Researcher: This site on the target, a phage family protein, mixes exposed aromatic and aliphatic side chains with polar groups and open backbone. How can a small protein cover the greasy parts without stranding the hydrogen-bonding groups?

The target is: MLFILNKERNIKMTKPVTEQELAEKAVAPRVTKADIDALMARVTYTVEQRPGGTTSTFVHAFLDGKFFLATGFSACVNAENFNADIGERMARGNAEKHAENKLWELEGYRLFTAQVQQNEKYCSDERPCVNCFADQGKCLDSPI

The starting 64-residue minibinder is: SRREVFEAEVSPEELPAVIRAFLERAREHFPDGQIGPDDADSPISFQVERLGDRYRLTFTLDLD

Predicted structure:
Amino acid sequence: MLFILNKERNIKMTKPVTEQELAEKAVAPRVTKADIDALMARVTYTVEQRPGGTTSTFVHAFLDGKFFLATGFSACVNAENFNADIGERMARGNAEKHAENKLWELEGYRLFTAQVQQNEKYCSDERPCVNCFADQGKCLDSPI
Amino acid sequence: SRREVFEAEVSPEELPAVIRAFLERAREHFPDGQIGPDDADSPISFQVERLGDRYRLTFTLDLD
């Protein structure tokens, strides 16, 4: 539902944020389009046409041929208009779009969990979170 | 306008029968319809989610 964002963003004079600008201002790792493009280059597809003689086509996307990402679908309501090449291309495009969206979500989560683990490592036996623990045993408590 | 939503979780064996039922329903209203285009105005939408060896299907028809 993008109309809410459009109502908030009535400014056409706002400059688009570039990838270079985001990289220059980042203080923590973030997922970039280049990261996703590299993963997409590793995506492979399998095709299942006309299951049960239907006019449908399924395309399944896998990372490295192993990790399932998404399934794309196409079908023709009127069997007289069925075209196998068109059906496969549509289902493939559908699968590719869903796989890319999935990778954005998965990489975002993976980066988040890596940050949590890195933060825990920062509070180690060698360098405990002294301010947090000295303040009644937890640096995770809000300072308020 | 009226919207019909059909959801099912099916095995690969059940998949063709469910697809056929949906296409038959779609044909009653949209005899020249195509499912799968990136067309925001399409009255037919279909979503597939693979859950292990099963599928979760969502069909939507915008009637009228």
């Amino acid at each position: 539902m993008l109309f809410i964002l459009n109502k908030e963003r009535n400014i056409k004079m706002t400059k688009p944020v570039t990838e270079q600008e985001l990289a220059e201002k980042a203080v923590a790792p973030r997922v970039t389009k280049a990261d996703i493009d590299a993963l997409m280059a590793r995506v492979t597809y399998t095709v299942e046409q006309r299951p049960g003689g239907t006019t449908s086509t399924f395309v399944h996307a896998f990372l490295d041929g192993k990790f399932f990402l998404a399934t794309g679908f196409s079908a023709c309501v009127n069997a007289e208009n069925f075209n196998a090449d068109i059906g496969e291309r549509m289902a493939r495009g559908n699968a590719e779009k869903h796989a890319e969206n999935k990778l954005w979500e998965l990489e975002g989560y993976r980066l988040f969990t890596a940050q949590v683990q890195q933060n825990e490592k920062y509070c180690s036996d060698e360098r405990p979170c002294v301010n947090c623990f000295a303040d009644q045993g937890k640096c995770l408590d809000s300072p308020i | 306008s009226r919207r019909e939503v059909f959801e099912a979780e099916v095995s690969p064996e059940e998949l063709p029968a469910v697809i056929r039922a949906f296409l038959e329903r779609a044909r009653e209203h949209f005899p020249d319809g195509q499912i799968g285009p990136d067309d925001a105005d399409s009255p037919i939408s279909f979503q597939v989610e693979r859950l292990g060896d099963r599928y979760r299907l969502t069909f939507t028809l915008d009637l009228d």

Modeller: All structures and binding outcomes here are computed predictions, not measurements. The binder's first helix lies across target Phe58, Phe73 and Val77, the following loop pairs with the target's backbone at Ala75 and Val77, and its strands reach target His60 and Phe68.

Researcher: What does P16L+V48T do? The binder's helical Pro16 rests on target Pro51 and Gly52, and its strand residue Val48 on target Phe58, Thr71 and Phe73.

Modeller: The pair is predicted to weaken binding. Leu16 keeps only target Pro51, while Thr48 trades its packing for a hydrogen bond to the target's Thr71 backbone. Lost hydrophobic cover may be the cost, though neither substitution is isolated.

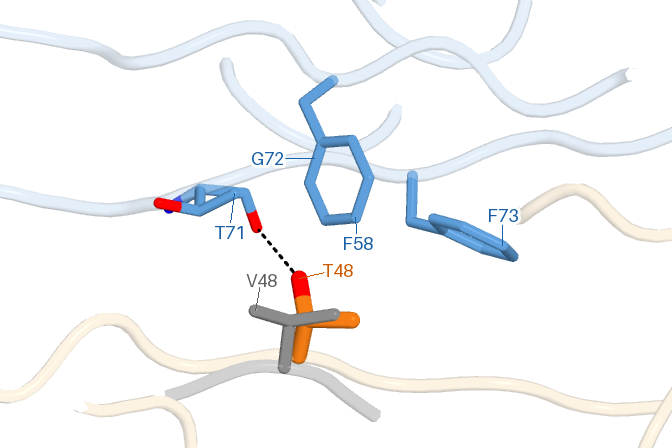
V48T beside target Phe58, Thr71 and Phe73, with the old side chain gray, the new one orange and target residues blue. Here and below, any dashes link polar atoms that lie close in one sampled model; the discussion ignores those that don't recur across predictions.

Researcher: And D38N, where the loop's Asp38 just grazes target Lys97?

Modeller: Predicted binding is about the same, so the starting design stays. Asn38 only brushes target Gly93 and Asn94, suggesting that little depends on this charge.

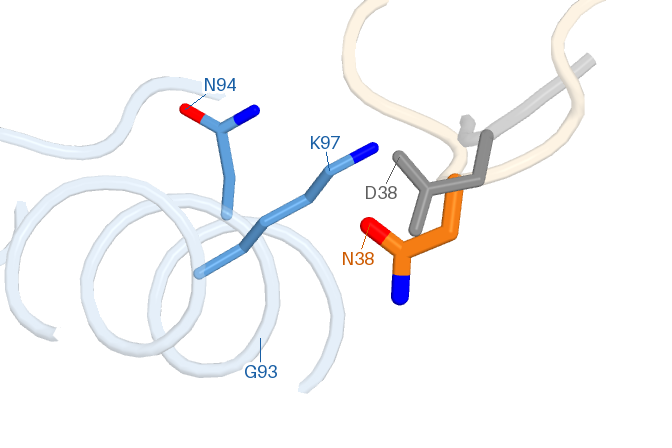
D38N near target Gly93, Asn94 and Lys97.

Researcher: R20I+D38E changes that aspartate along with helical Arg20, which hydrogen-bonds to the target's Gly52 backbone. What follows?

Modeller: The model sees no real change, and neither is kept. Ile20 leans on target Thr54, while Glu38 hydrogen-bonds to target Asn94 and lies against Lys97. These gains may offset the lost arginine bond.

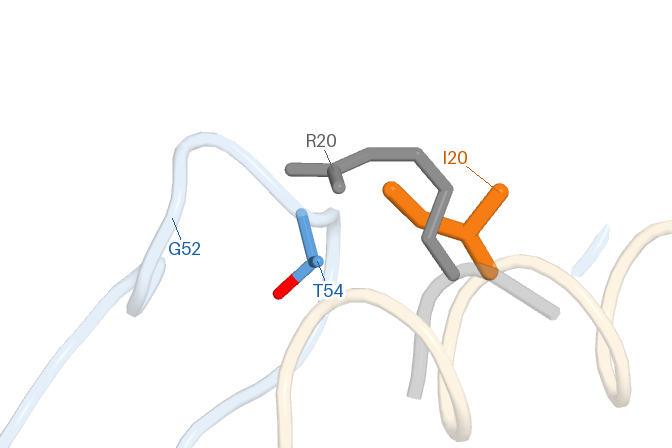
R20I beside target Gly52 and Thr54.

Researcher: What about A40P? Ala40 sits in the binder's loop with no lasting target contact.

Modeller: This variant is more likely to bind, by the model, and becomes the best design so far. Pro40 also stays clear of the target, but the binder's Gly36 backbone gains a hydrogen bond to target Asn94. Proline restricts the backbone and may hold the loop in a suitable shape.

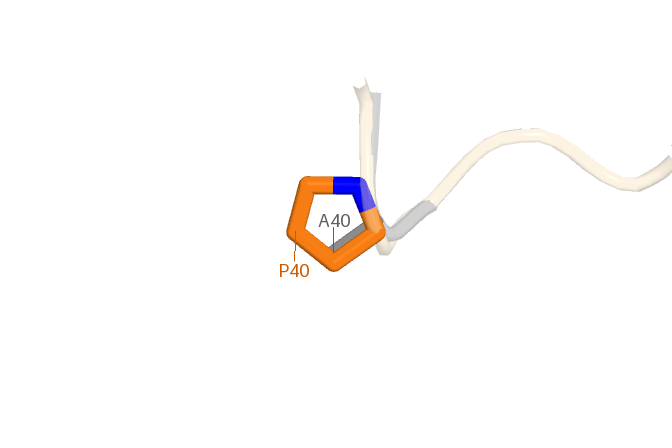
A40P, with no target residue close enough to draw.

Researcher: With Pro40 in place, take I19L+P31Y+I35V. Helical Ile19 contacts target Thr54, Ser56 and Phe58. In the loop, Pro31 skims target Val77 and Asn78, while Ile35 meets target Phe73 and Ala75, pairing backbones with the latter.

Modeller: Binding is predicted to weaken greatly, and the binder cannot be placed reliably. Reshaping both interface isoleucines may spoil the fit, but the blame cannot be divided among the substitutions.

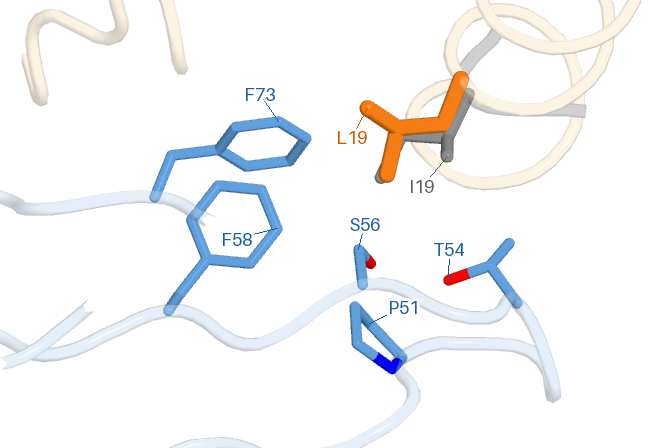
I19L among target Thr54, Ser56, Phe58 and Phe73.

Researcher: How does F30M fare? The loop's Phe30 has only glancing contact with target Val77.

Modeller: It is less likely to bind, by the model. Met30 is equally peripheral. Binder Asp32 gains a hydrogen bond to target Asn78 and binder Ile35 reaches target Val77, but the Gly36 bond to target Asn94 disappears. Perhaps the ring supports the loop's shape.

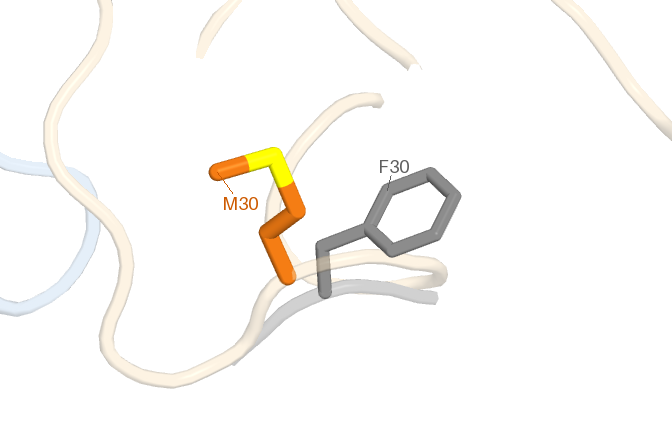
F30M, with no target residue near enough to show.

Researcher: Consider I19Y+I35M+R50W. The isoleucines cover the target's Phe58 and Ala75 regions, and the binder's strand residue Arg50 lies on target Phe68.

Modeller: The model makes this far less likely to bind and finds no dependable arrangement. Tyrosine may be too bulky at position 19, though there are no contacts to confirm that or clear the other substitutions.

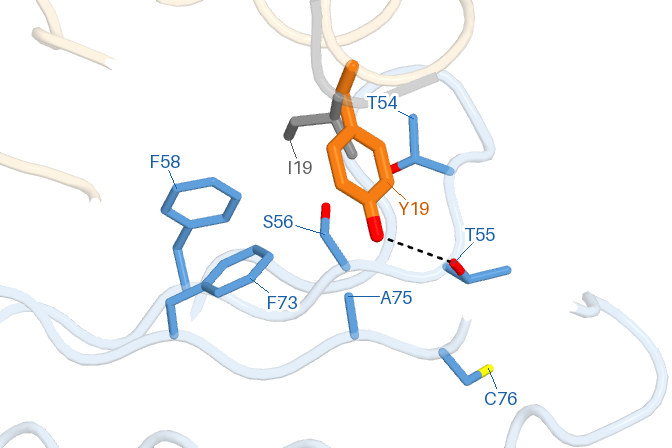
I19Y among target Thr54, Ser56, Phe58, Phe73 and Ala75.

Researcher: And F30R+F59M? Binder Phe30 grazes target Val77, while Phe59, on the binder's third strand, has no stable target contact.

Modeller: Together they are predicted to weaken binding. Neither new side chain adds contact, binder Leu23 loses target Val77, and the Gly36 bond to target Asn94 goes again. Removing aromatic rings may loosen the binder's own structure.

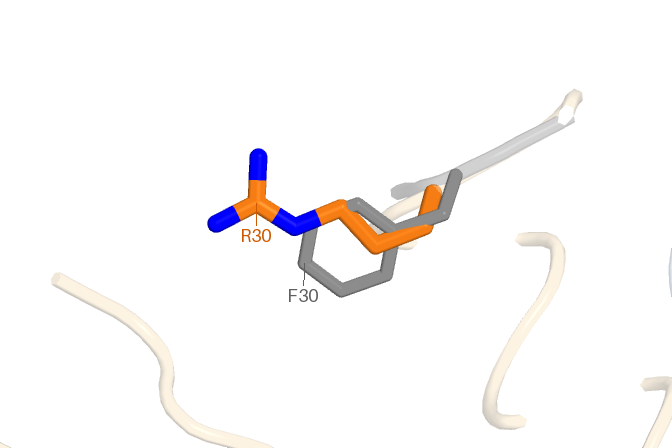
F30R, with no target residue within drawing range.

Researcher: What happens with A26Q, where the helix's Ala26 sits against target Val77?

Modeller: Predicted binding weakens sharply. Gln26 still meets target Val77, so the contacts don't explain it. A long polar side chain may fit poorly in a space suited to alanine.

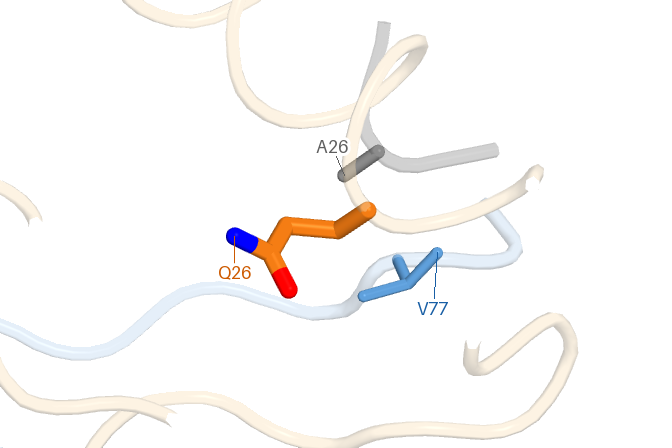
A26Q beside target Val77.

Researcher: Next is R20K+P31K+F59D. Arg20 bonds to the target's Gly52 backbone and touches its Thr54, Pro31 skims target Val77 and Asn78, and Phe59 has no steady partner.

Modeller: It is much less likely to bind, by the model. Lys20 loses the hydrogen bond, both lysines merely brush the target, and binder Leu23 leaves target Val77, although binder Asp32 bonds to target Asn81. Asp59 stays off the interface, where a charge replacing a hydrophobic ring could destabilize the fold.

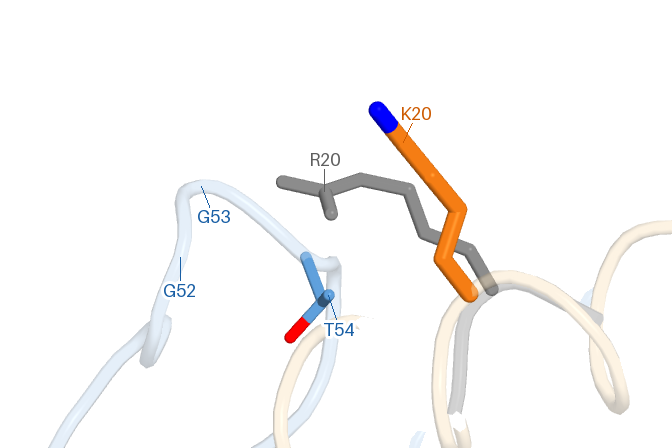
R20K near target Gly52, Gly53 and Thr54.

Researcher: What of L15F? Leu15, early in the helix, contacts target Phe58.

Modeller: Predicted binding holds level, so leucine stays. Phe15 spreads over target Pro51, Ser56, Phe58 and Phe73, but binder Pro16 loses target Pro51, and binder Ile19 exchanges target Ser56 and Phe58 for Phe73. The ring seems mainly to take over its neighbours' surface.

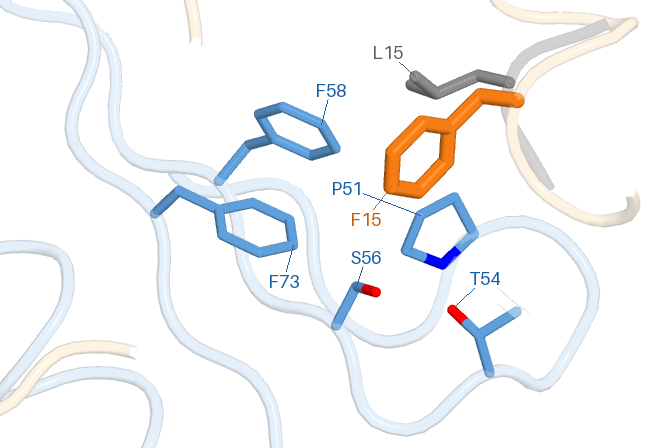
L15F among target Pro51, Ser56, Phe58 and Phe73.

Researcher: And I19L+F30A, given Ile19's contacts with target Thr54, Ser56 and Phe58, and Phe30's light touch on target Val77?

Modeller: This is predicted to weaken binding severely. Leu19 meets target Phe58 and Phe73 but leaves Thr54 and Ser56, and Ala30 remains marginal. Isoleucine's branching and the phenylalanine's support could both matter.

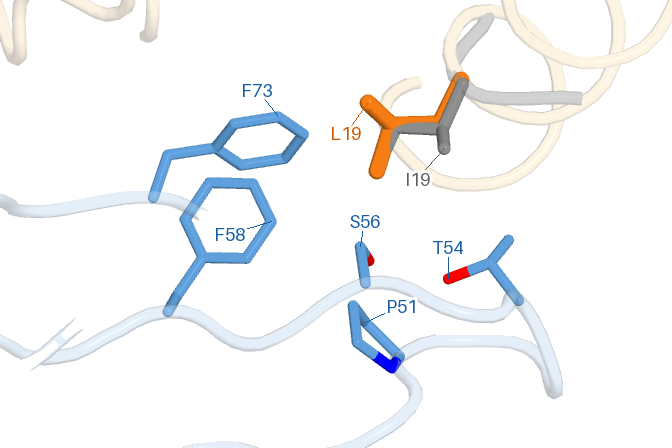
I19L with target Pro51, Thr54, Ser56, Phe58 and Phe73.

Researcher: G36S alters the loop glycine whose backbone bonds to target Asn94. What is the result?

Modeller: The variant is less likely to bind, by the model. Ser36 loses that bond and hardly reaches target Met90. Binder Pro37 and Asp38 turn to target Asn94, giving up target Met90 and a salt bridge with target Lys97, respectively. Serine apparently disturbs the loop while burying little.

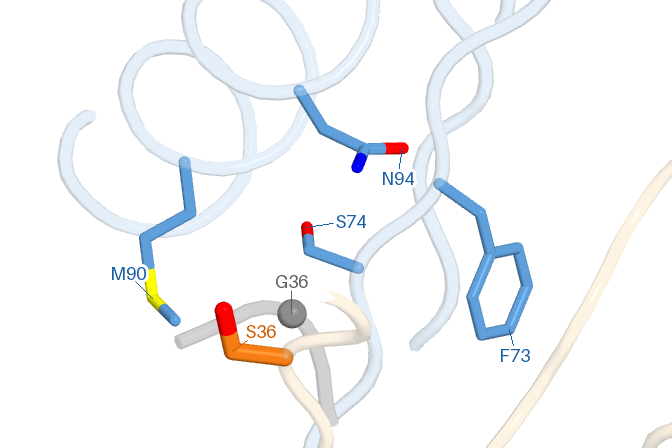
G36S near target Phe73, Ser74, Met90 and Asn94.

Researcher: How about L23I+Q34V? Helical Leu23 covers target Ala75 and Val77, and the loop's Gln34 touches target Cys76 and Met90.

Modeller: Weaker binding is predicted. Ile23 retains only target Val77, and Val34 only target Met90. Side chains that branch close to the backbone may lack the reach needed here.

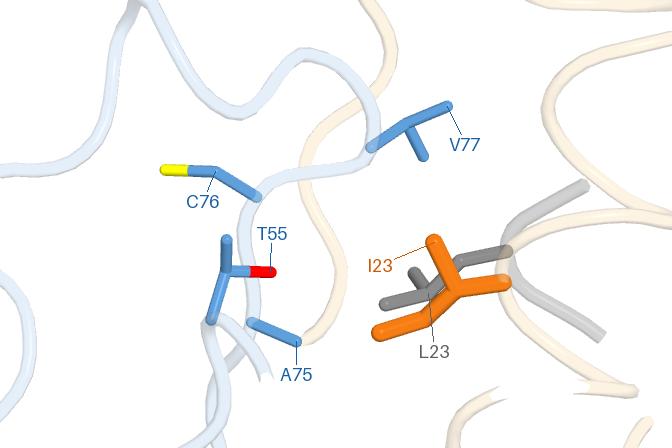
L23I beside target Ala75, Cys76 and Val77.

Researcher: What does G33A+G36Y do? These loop glycines make backbone hydrogen bonds to target Val77 and Asn94, respectively.

Modeller: The pair is predicted to strengthen binding and joins Pro40 in the best design so far. Ala33 keeps its backbone bond, Tyr36 lies against target Ser74 and Met90, and binder Asp32 bonds to target Asn78. Unlike serine, tyrosine may bury enough surface to repay the lost bond, or alanine may steady the loop.

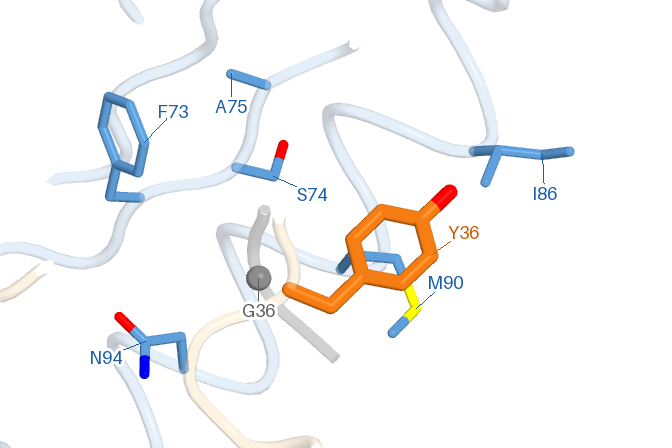
G36Y among target Ser74, Ile86, Met90 and Asn94.

Researcher: From there, take L15R+R27K+Y36L. Leu15 touches target Phe58, helical Arg27 touches target Val77, and Tyr36 has the contacts just described.

Modeller: By the model, this is more likely to bind, making it the best design so far. Arg15 keeps target Phe58 and adds a salt bridge to target Glu48. Lys27 retains target Val77, Leu36 only grazes target Ala75 and Met90, and binder Phe59 now reaches target Phe73. The salt bridge plausibly helps, though this variant doesn't isolate it.

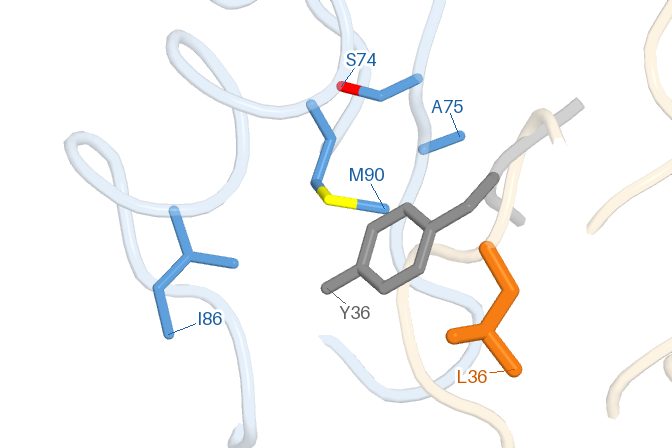
Y36L near target Ser74, Ala75, Ile86 and Met90.

Researcher: Then R15I alone, replacing the arginine that meets target Glu48 and Phe58?

Modeller: It is predicted to weaken binding greatly, so Arg15 stays. Ile15 still touches target Phe58, but the salt bridge vanishes, as do the binder's Arg50 bond to target His60 and some aromatic packing by its strands. The charge pair probably helps seat the binder, though isoleucine's shape could also hurt.

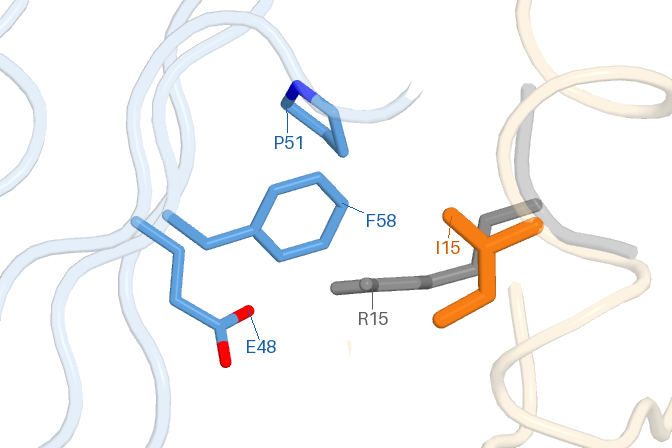
R15I beside target Glu48, Pro51 and Phe58.

Researcher: And F46W? Phe46, on the binder's second strand, rests against target Phe73 and Ala75.

Modeller: The model finds it about as likely to bind, and it is not kept. Trp46 holds target Phe73 alone. Binder Leu36 gains backbone pairing with target Ala75, while binder Pro37 loses target Met90 and Asn94, so the shifts may cancel.

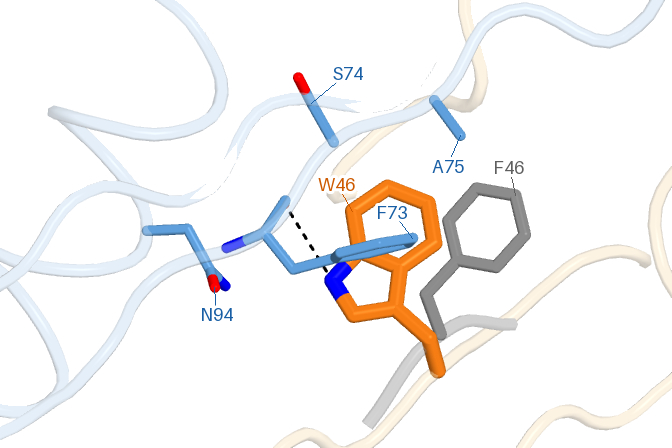
F46W near target Phe73, Ser74, Ala75 and Asn94.

Researcher: What about P16Y+L23I? Pro16 contacts target Pro51 and Gly52, and Leu23 spans target Ala75 and Val77.

Modeller: Binding is predicted to weaken. Tyr16 preserves the proline's contacts, but Ile23 again misses target Ala75. That hints at a preference for leucine, although L23I never appears alone.

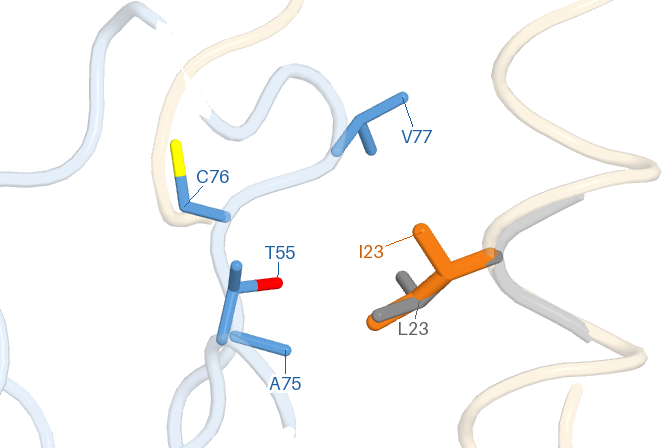
L23I with target Thr55, Ala75, Cys76 and Val77.

Researcher: Which design is best overall?

Modeller: The one carrying L15R+R27K+G33A+G36L+A40P, which by the model is far more likely to bind than the start and has a confidently predicted interface.

Its sequence is: SRREVFEAEVSPEERPAVIRAFLERAKEHFPDAQILPDDPDSPISFQVERLGDRYRLTFTLDLD

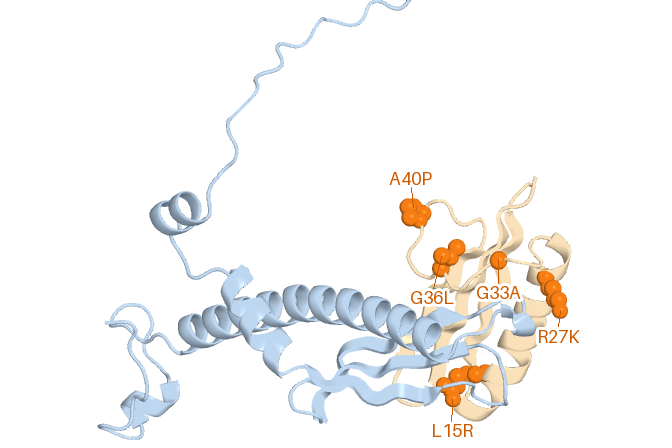
The final complex, with the target pale blue, the binder pale orange and side chains that differ from the start as orange spheres.

Researcher: So what does this target want from a binder?

Modeller: The predictions favor closely fitted hydrophobic cover with polar contacts around it. Binder Ile19, Phe46, Val48, Tyr55 and Phe59 cover the target's Phe58 and Phe73 patch. Binder Leu23 and a small Ala26 meet target Val77, and binder Ile35 and Pro37 reach target Met90. At the edges, Arg15 pairs with target Glu48, Arg20 bonds to the target's Gly52 backbone, and Arg50 bonds to target His60. In the binder's loop, the predictions favor Pro40 and Phe30 despite their scant contact, and accommodate Ala33 with tyrosine or leucine at 36.

They disfavor isoleucine at binder position 15, glutamine at 26, serine at 36 and losing the ring at 30. Replacing Ile19, Leu23 or Ile35, or making Val48 or Phe59 polar, also looks unfavorable, though that evidence comes only from combined substitutions.